Substitutions in a nanobody designed against a bacterial Nudix hydrolase domain

The target was a bacterial Nudix hydrolase domain-containing protein.

Target sequence: MSFHYVVRSVVLSENQLLAVRVVGDDKFFLPGGHIEFGEPAKHALRREFQEELGITADVGAFLGAVENEWMEKSERQCEVNLLFTASSPNLVASELVISKEPHLEFLWLPLTEQGLASLYPPSLRTWLVSLAGQKINLENTELVAFWGSDLVKGN

Starting nanobody, numbered sequentially along the chain: QVQLAETGGGLVQPGGARTLSCAASESDFSKLIMGWYRQAPGKPRELVAEILIDGRTYYGDSLKGRFTISRDNAANTVNLQMNNLAPEDTALYYCNAIVIYRFGHRRYWGQGTQVTVSS

Folding the sequences together gives this model.
């Protein structure tokens, strides 16, 4: 049984969301990756952008979390994803985002129910769509952090 | 839980050759994407080679066809044949494994093995 500690980014441009997939796969996920032992979450997200895209990302505010699970060789895997805003002058929807890692492909998805139909985990989709046309304002203390769980879907 | 152990590093003369090997602790090795990265002092880690589960291979731009990645799924190993080594190839070489899962992927690193090309 394993627990995964992961950081993910919400990168928005022109009402589109930056997503990533493994080349040849149909499923998209948010850019990011595993936080290493002793590594602060924001540092891990900056490192992943450097490794995967070769850019220095501006990692912003904490948006919330989503948890999920899967089975791997009959062993349960559980995961929590910490969600942050991220941006860079190099990340605009009018430009191709070129991966430095050949197994990854980055694409801009329309921030709509249909545009996010292949984004995982599914519990993110409605919340992300609700961000369309909004400027993320995290200086406002009235914001409630997002919480999602694929674990509760079967209940 | 993929654990990776690199072997084959060491000192080599310019123009020489060397094979790096990486053993993986994974019963379903054939479903891993395997690769090699390197990091020279004061430089960012860079891709050397990657081999996908279907056998397709990719190489870093600066290698000029001198390196070959291969995998042996029966032995749970990935190898990097390096030919015509030059001082600019001096670096710590890391084995890398990628596990694809339902909502993303996870990357595992080895501890690295040093290759030093004497000038």
């Amino acid at each position: 049984m394993s627990f995964h500690y992961v950081v993910r980014s919400v990168v928005l441009s022109e009402n589109q969301l930056l997503a990533v997939r493994v080349v040849g796969d149909d499923k998209f996920f948010l850019p990011g990756g595993h936080i290493e032992f002793g590594e602060p979450a924001k540092h891990a997200l900056r490192r992943e952008f450097q490794e995967e895209l070769g850019i220095t990302a501006d990692v912003g505010a904490f948006l919330g979390a989503v948890e999920n699970e899967w089975m791997e060789k009959s062993e349960r895997q559980c995961e929590v994803n910490l969600l942050f805003t991220a941006s860079s002058p190099n990340l605009v929807a009018s430009e191709l985002v070129i991966s430095k890692e050949p197994h990854l492909e980055f694409l801009w998805l329309p921030l709509t129910e249909q545009g996010l139909a292949s984004l995982y985990p599914p519990s993110l989709r409605t919340w992300l769509v609700s961000l369309a046309g909004q400027k993320i304002n995290l200086e406002n203390t009235e914001l409630v952090a997002f919480w999602g769980s694929d674990l509760v879907k079967g209940n | 839980q993929v654990q990776l152990a690199e072997t084959g590093g060491g000192l080599v003369q310019p123009g020489g050759a060397r094979t790096l090997s990486c053993a993986a602790s994974e019963s379903d090795f054939s479903k891993l994407i395997m690769g090699w990265y390197r990091q020279a002092p004061g430089k960012p880690r860079e891709l050397v080679a990657e081999i996908l589960i279907d056998g397709r291979t990719y190489y870093g731009d600066s290698l000029k066809g001198r390196f070959t990645i291969s995998r042996d799924n029966a032995a749970n190993t990935v190898n990097l044949q390096m030919n015509n080594l030059a001082p600019e190839d001096t670096a710590l070489y890391y084995c890398n494994a990628i596990v694809i899962y339902r909502f993303g992927h996870r990357r595992y690193w080895g501890q690295g093995t040093q290759v030093t090309v004497s000038s």

All structures and changes in binding described here were computational predictions, and none was measured.

The first step was Y101N, in CDR3, where the binder's tyrosine had packed against target His34 and Trp70. Predicted binding was reduced, and the starting design remained the parent, the best design so far and the basis for the next step. The variant could not be placed on the target with confidence. Asparagine is small and polar, and probably could not replace the broad face of an aromatic ring against these residues.

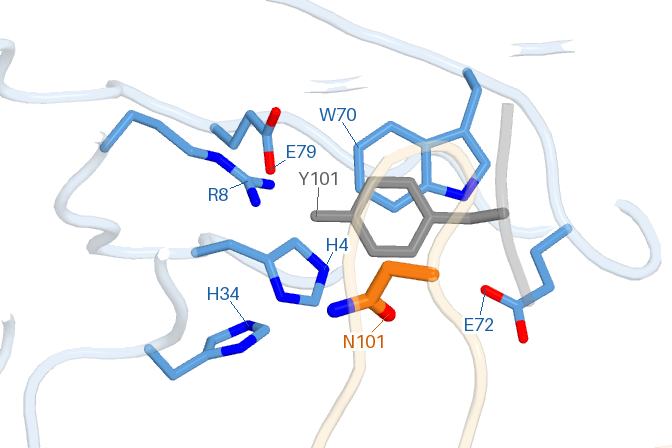
Y101N near target His34 and Trp70, with the old side chain in gray, the new one in orange and target residues in blue. The close-ups each come from a single predicted structure, whose polar contacts are dashed; the discussion ignores those that don't recur across predictions.

Step 2, E26Q, removed the charge from a CDR1 glutamate that had formed a salt bridge with target Lys73. Predicted binding was essentially unchanged, and the parent was kept. Gln26 made no persistent contact with the target, which suggested that the bridge had contributed little, as is common for ion pairs exposed to water.

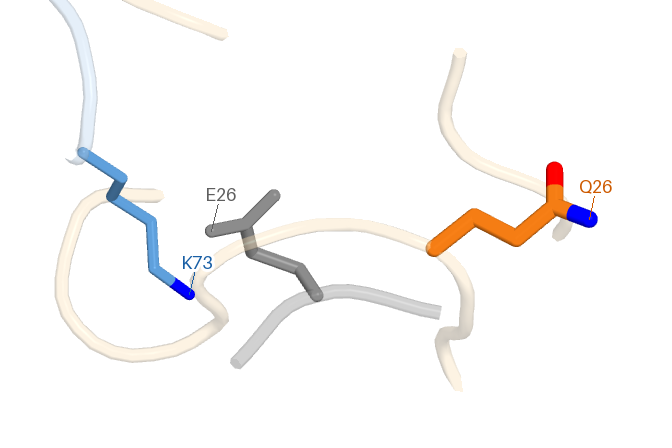
E26Q shown with target Lys73.

Step 3 introduced H105R at a CDR3 histidine that had rested against target Phe29 and Leu104. Predicted affinity rose, and this variant became the parent. Arg105 kept the contact with Leu104 and formed salt bridges with target Glu48, Glu52 and Glu101. Its long, flexible side chain probably allowed it to bring hydrogen-bond donors to this acidic cluster while still lying against the leucine.

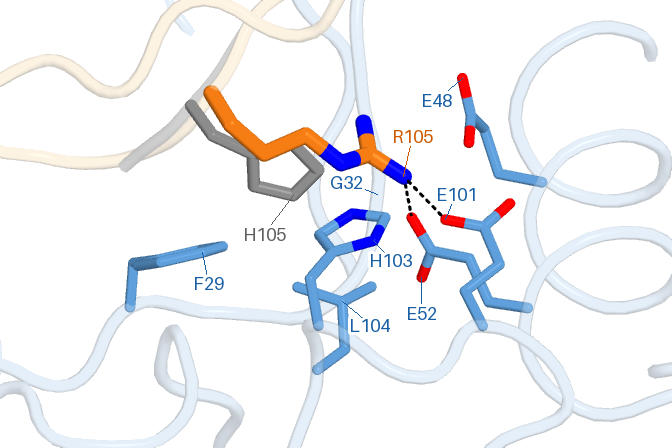
H105R among target Phe29, Glu48, Glu52, Glu101 and Leu104.

In step 4, R105Y exchanged that arginine, with its salt bridges and its contact with target Leu104, for tyrosine. The variant was predicted to bind worse and was dropped. Tyr105 packed against target Phe29 and Leu104 and hydrogen-bonded to Glu52, but the salt bridges were gone, as was a backbone hydrogen bond from binder Phe103 to target Arg8. A rigid ring with a single hydroxyl appeared less able to satisfy the clustered carboxylates.

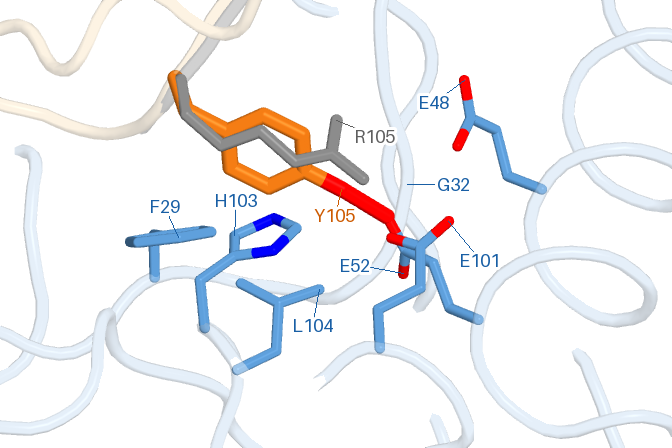
R105Y with target Phe29, Glu48, Glu52, Glu101 and Leu104.

Step 5, R105D, reversed the charge of the same arginine, which had paired with target Glu48, Glu52 and Glu101. The result was a predicted loss, so Arg105 stayed. Asp105 hydrogen-bonded to target His103 but placed its negative charge close to Glu52 and Glu101, and binder Phe103 lost contact with target Pro121. Repulsion within the acidic cluster was a likely cause.

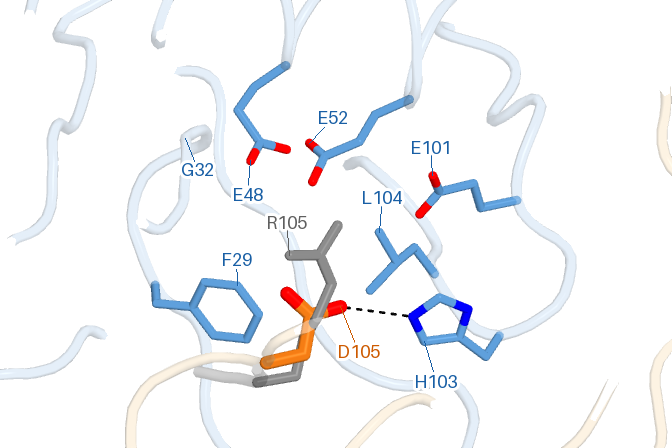
R105D beside target Glu48, Glu52, Glu101 and His103.

Step 6 combined two CDR3 substitutions, I98R+Y101E. In the parent, Ile98 had lain against target His103 and Tyr101 against target Trp70. Predicted binding was greatly reduced, and neither substitution was carried forward. No reliable binding geometry emerged. Both changes put a charge where a largely nonpolar side chain had met a target ring, so either could have been responsible.

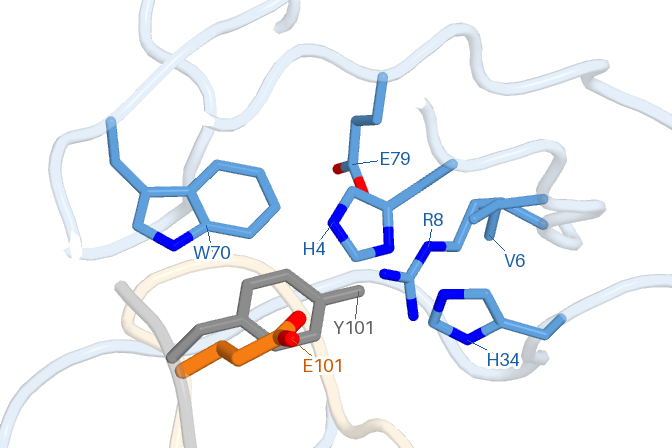
Y101E, with the variant laid onto the parent's pose, near target His4, Arg8, His34 and Trp70.

Step 7 was R106Q, at a CDR3 arginine that had packed against target His34. Predicted affinity stayed about level, and the parent was retained. Gln106 made the same contact, while binder Arg105 gained a hydrogen bond to target His103. A positive charge at position 106 therefore seemed dispensable.

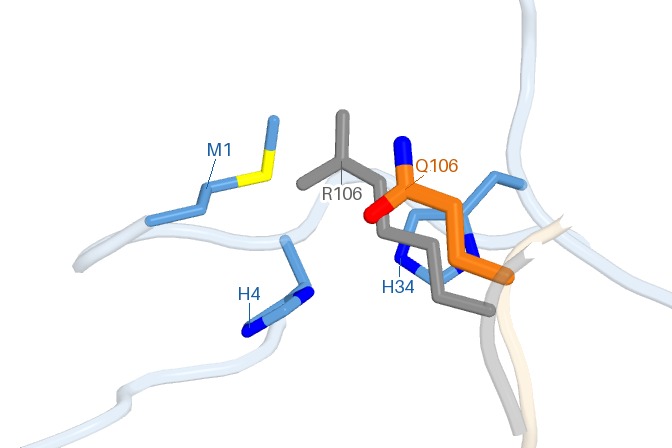
R106Q alongside target Met1, His4 and His34.

In step 8, R105F put phenylalanine in place of the arginine that bridged to the target's glutamates and touched Leu104. The variant was predicted to bind far more weakly and was discarded. Its position on the target was uncertain. Phenylalanine lacks even the hydroxyl with which tyrosine had reached target Glu52, and a purely nonpolar ring would probably have left the nearby carboxylates without partners.

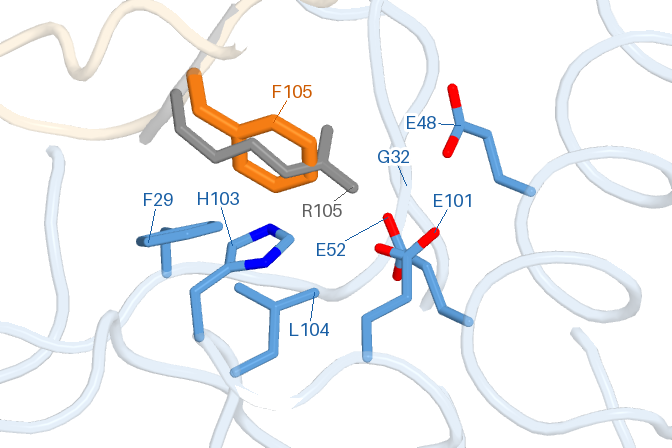
R105F shown with target Phe29, Glu48, Glu52, Glu101 and Leu104.

Step 9 paired substitutions in CDR2 and CDR3, E50D+R107W. Binder Glu50 had packed against target Pro102 and His103 and hydrogen-bonded to both the backbone and the side chain of His103, while Arg107 had formed a salt bridge with target Glu101. A large predicted loss followed, and the parent stood. The variant had no well-defined placement on the target. The shorter aspartate may have fallen short of His103, and tryptophan could not form a salt bridge, but the two effects could not be separated.

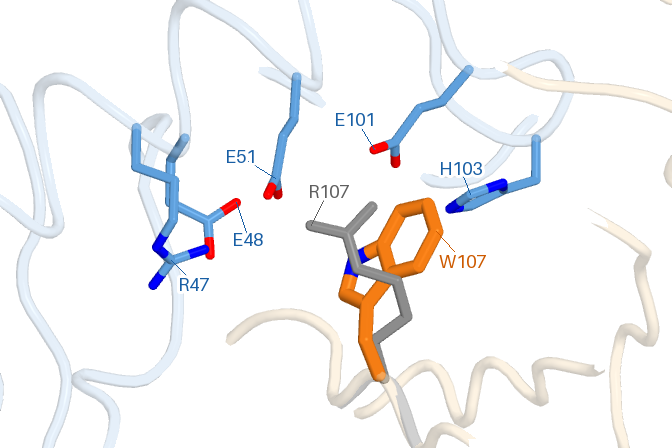
R107W, with the variant laid onto the parent's pose, near target Glu48, Glu51, Glu101 and His103.

Step 10, R107K, kept the positive charge of the arginine paired with target Glu101 but changed the group that carried it. Predicted binding was greatly improved, and the variant became the new parent. Lys107 formed salt bridges with target Glu48, Glu51 and Glu101 and also packed against Glu101. Elsewhere, binder Arg105 gained a hydrogen bond to target His103, and binder Phe103 lost its contact with target Pro121. The compact ammonium group of lysine may have fitted among the glutamates more easily than a broad guanidinium, particularly with Arg105 occupying the same cluster.

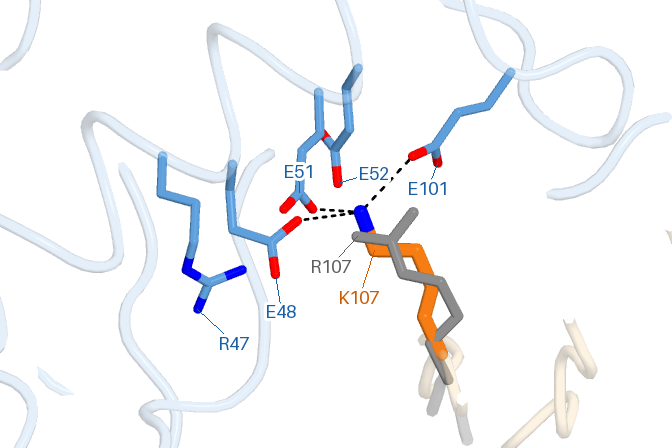
R107K among target Arg47, Glu48, Glu51, Glu52 and Glu101.

Step 11 tested Y101H, where the tyrosine now contacted target His4, His34 and Trp70. There was no appreciable change in predicted binding, and Tyr101 was kept. His101 of the binder retained only the contact with Trp70. In the framework, Tyr37 gained a hydrogen bond to target Glu101 and Arg45 a salt bridge with target Glu51. Binder Phe103 regained target Pro121 but lost its backbone bond to Arg8, and Lys107 no longer packed against target Glu101. A smaller aromatic ring on Trp70 appeared sufficient, although the surrounding shifts may also have compensated.

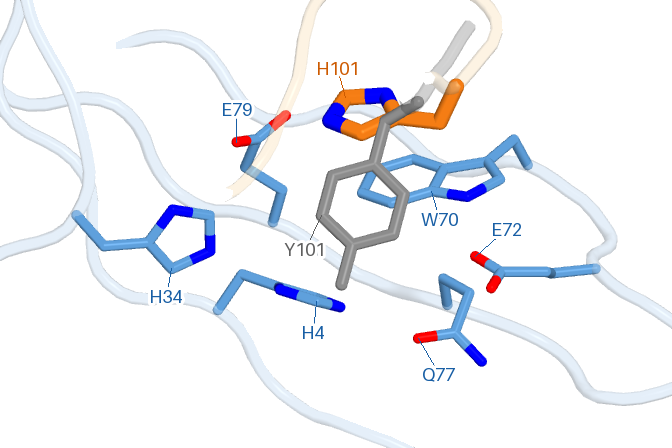
Y101H with target His4, His34 and Trp70.

In step 12, I98V removed one carbon from the CDR3 isoleucine that lay against target His103. This variant was predicted to bind more tightly and replaced the parent. Val98 still packed against His103, so the contacts did not explain the gain. The smaller branched side chain may simply have fitted more comfortably beside the histidine.

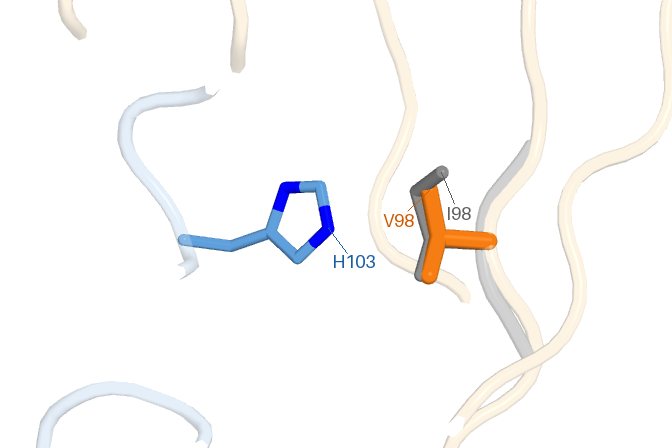
I98V next to target His103.

Step 13, K107Y, replaced the lysine that was paired with target Glu48, Glu51 and Glu101. Predicted affinity fell sharply, and Lys107 was retained. The modelling did not settle on a trustworthy complex. A bulky neutral ring could not supply the charge pairing of lysine, which suggested that this position needed a slender cation.

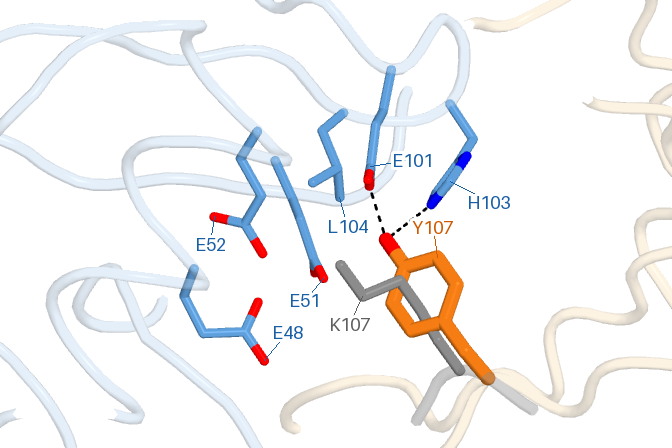
K107Y near target Glu48, Glu51, Glu52 and Glu101.

Step 14 introduced R105Q. In this parent, Arg105 had formed salt bridges with target Glu52 and Glu101, hydrogen-bonded to His103 and touched Leu104. Predicted binding was about the same, so the arginine stayed. Gln105 hydrogen-bonded to target Glu52, Glu101 and His103 and kept the leucine contact, while binder Lys107 added a salt bridge with Glu52. Binder Tyr101 gained hydrogen bonds to target Arg8 and Glu79 but left His4, and binder Leu52 lost contact with target His103. At least with Lys107 present, position 105 seemed to need a flexible hydrogen-bond donor more than a formal charge.

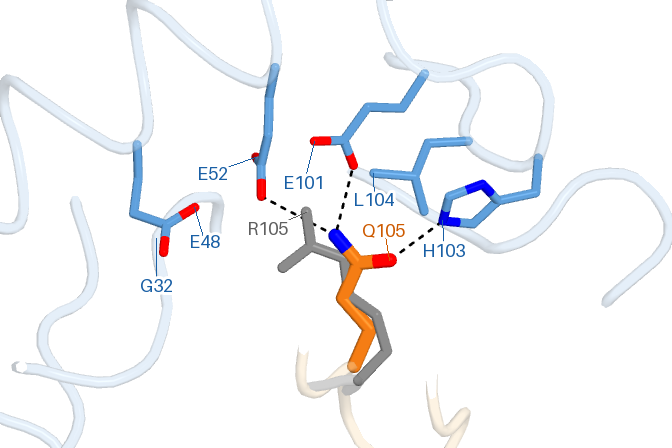
R105Q among target Glu48, Glu52, Glu101, His103 and Leu104.

Step 15, Y101F, removed the hydroxyl from the tyrosine that packed against target His4, His34 and Trp70. The variant was predicted to bind about as well as the parent and was not adopted. Phe101 remained against His4 and Trp70, although binder Arg102 lost its own contact with Trp70. Together with the histidine and asparagine variants, this pointed to the ring as the useful part of the residue.

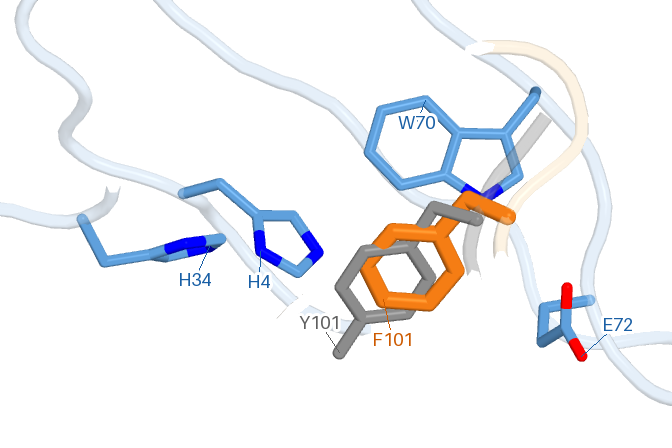
Y101F beside target His4, His34 and Trp70.

Step 16 combined L52F+R106H. Leu52, in the binder's CDR2, had touched target His103, and Arg106 had touched target His34. The pair gave a predicted gain, and both substitutions were carried forward. Phe52 covered target Pro102 as well as His103. His106 packed against target His4, Val6, His34 and Trp70 and hydrogen-bonded to His34 and Glu79, while binder Tyr101 gave up His4 and His34 and Arg102 gave up Trp70. In the framework, Tyr37 gained a hydrogen bond to target Glu101 and Pro44 met target Gln50, although Arg45 came close to the like-charged target Arg47. Each new ring plausibly improved packing against the target's own rings, but neither was tested alone.

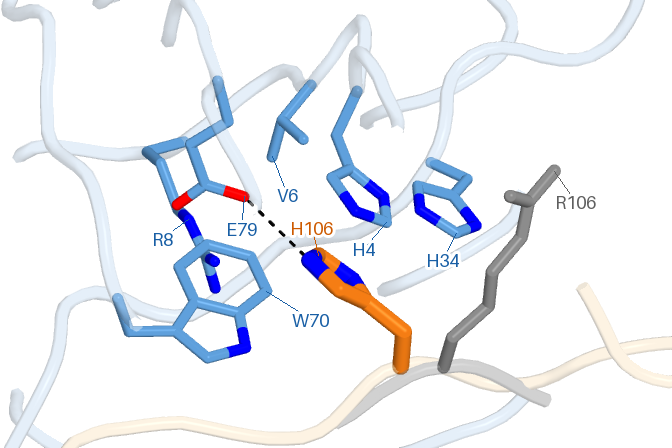
R106H with target His4, Val6, His34, Trp70 and Glu79.

The best design overall carried L52F+I98V+H105R+R106H+R107K. It was predicted to bind far better than the starting nanobody, and its interface was modelled with confidence.

Final sequence: QVQLAETGGGLVQPGGARTLSCAASESDFSKLIMGWYRQAPGKPRELVAEIFIDGRTYYGDSLKGRFTISRDNAANTVNLQMNNLAPEDTALYYCNAVVIYRFGRHKYWGQGTQVTVSS

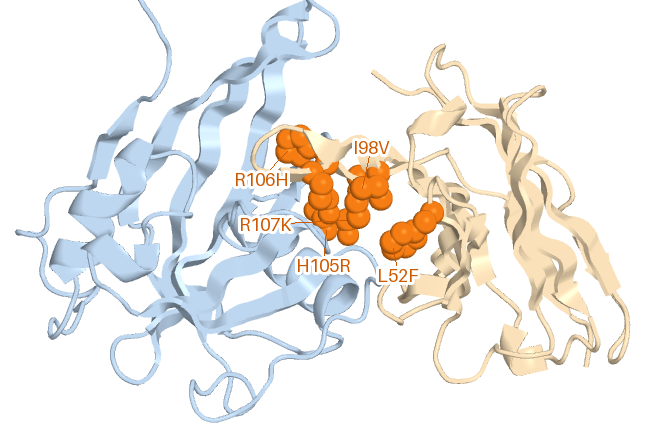
The final complex, with the target in pale blue, the binder in pale orange and the side chains that differ from the start as orange spheres.

Taken together, the predictions favored a binder whose CDR3 complemented the acidic cluster of target Glu48, Glu51, Glu52 and Glu101. Lysine was strongly preferred at binder position 107, even over arginine. Position 105 called for a long, flexible hydrogen-bond donor, with glutamine matching arginine once Lys107 was in place. Against target Trp70, position 101 needed an aromatic ring, and tyrosine, phenylalanine and histidine served about equally. Around target Pro102 and His103, the favored arrangement was a small hydrophobic valine at binder position 98, with Glu50 retained for its hydrogen bonds, although Glu50 was never varied alone. Phe52 on that same loop and His106 by target His34 and Trp70 were favored as a pair, whereas the charges of binder Glu26 and Arg106 mattered little.

The predictions argued against aromatic or acidic side chains at position 105, a bulky neutral ring at 107 and a small polar residue in place of the ring at 101. They also disfavored introducing charges at 98 and 101 together, and shortening Glu50 while placing tryptophan at 107.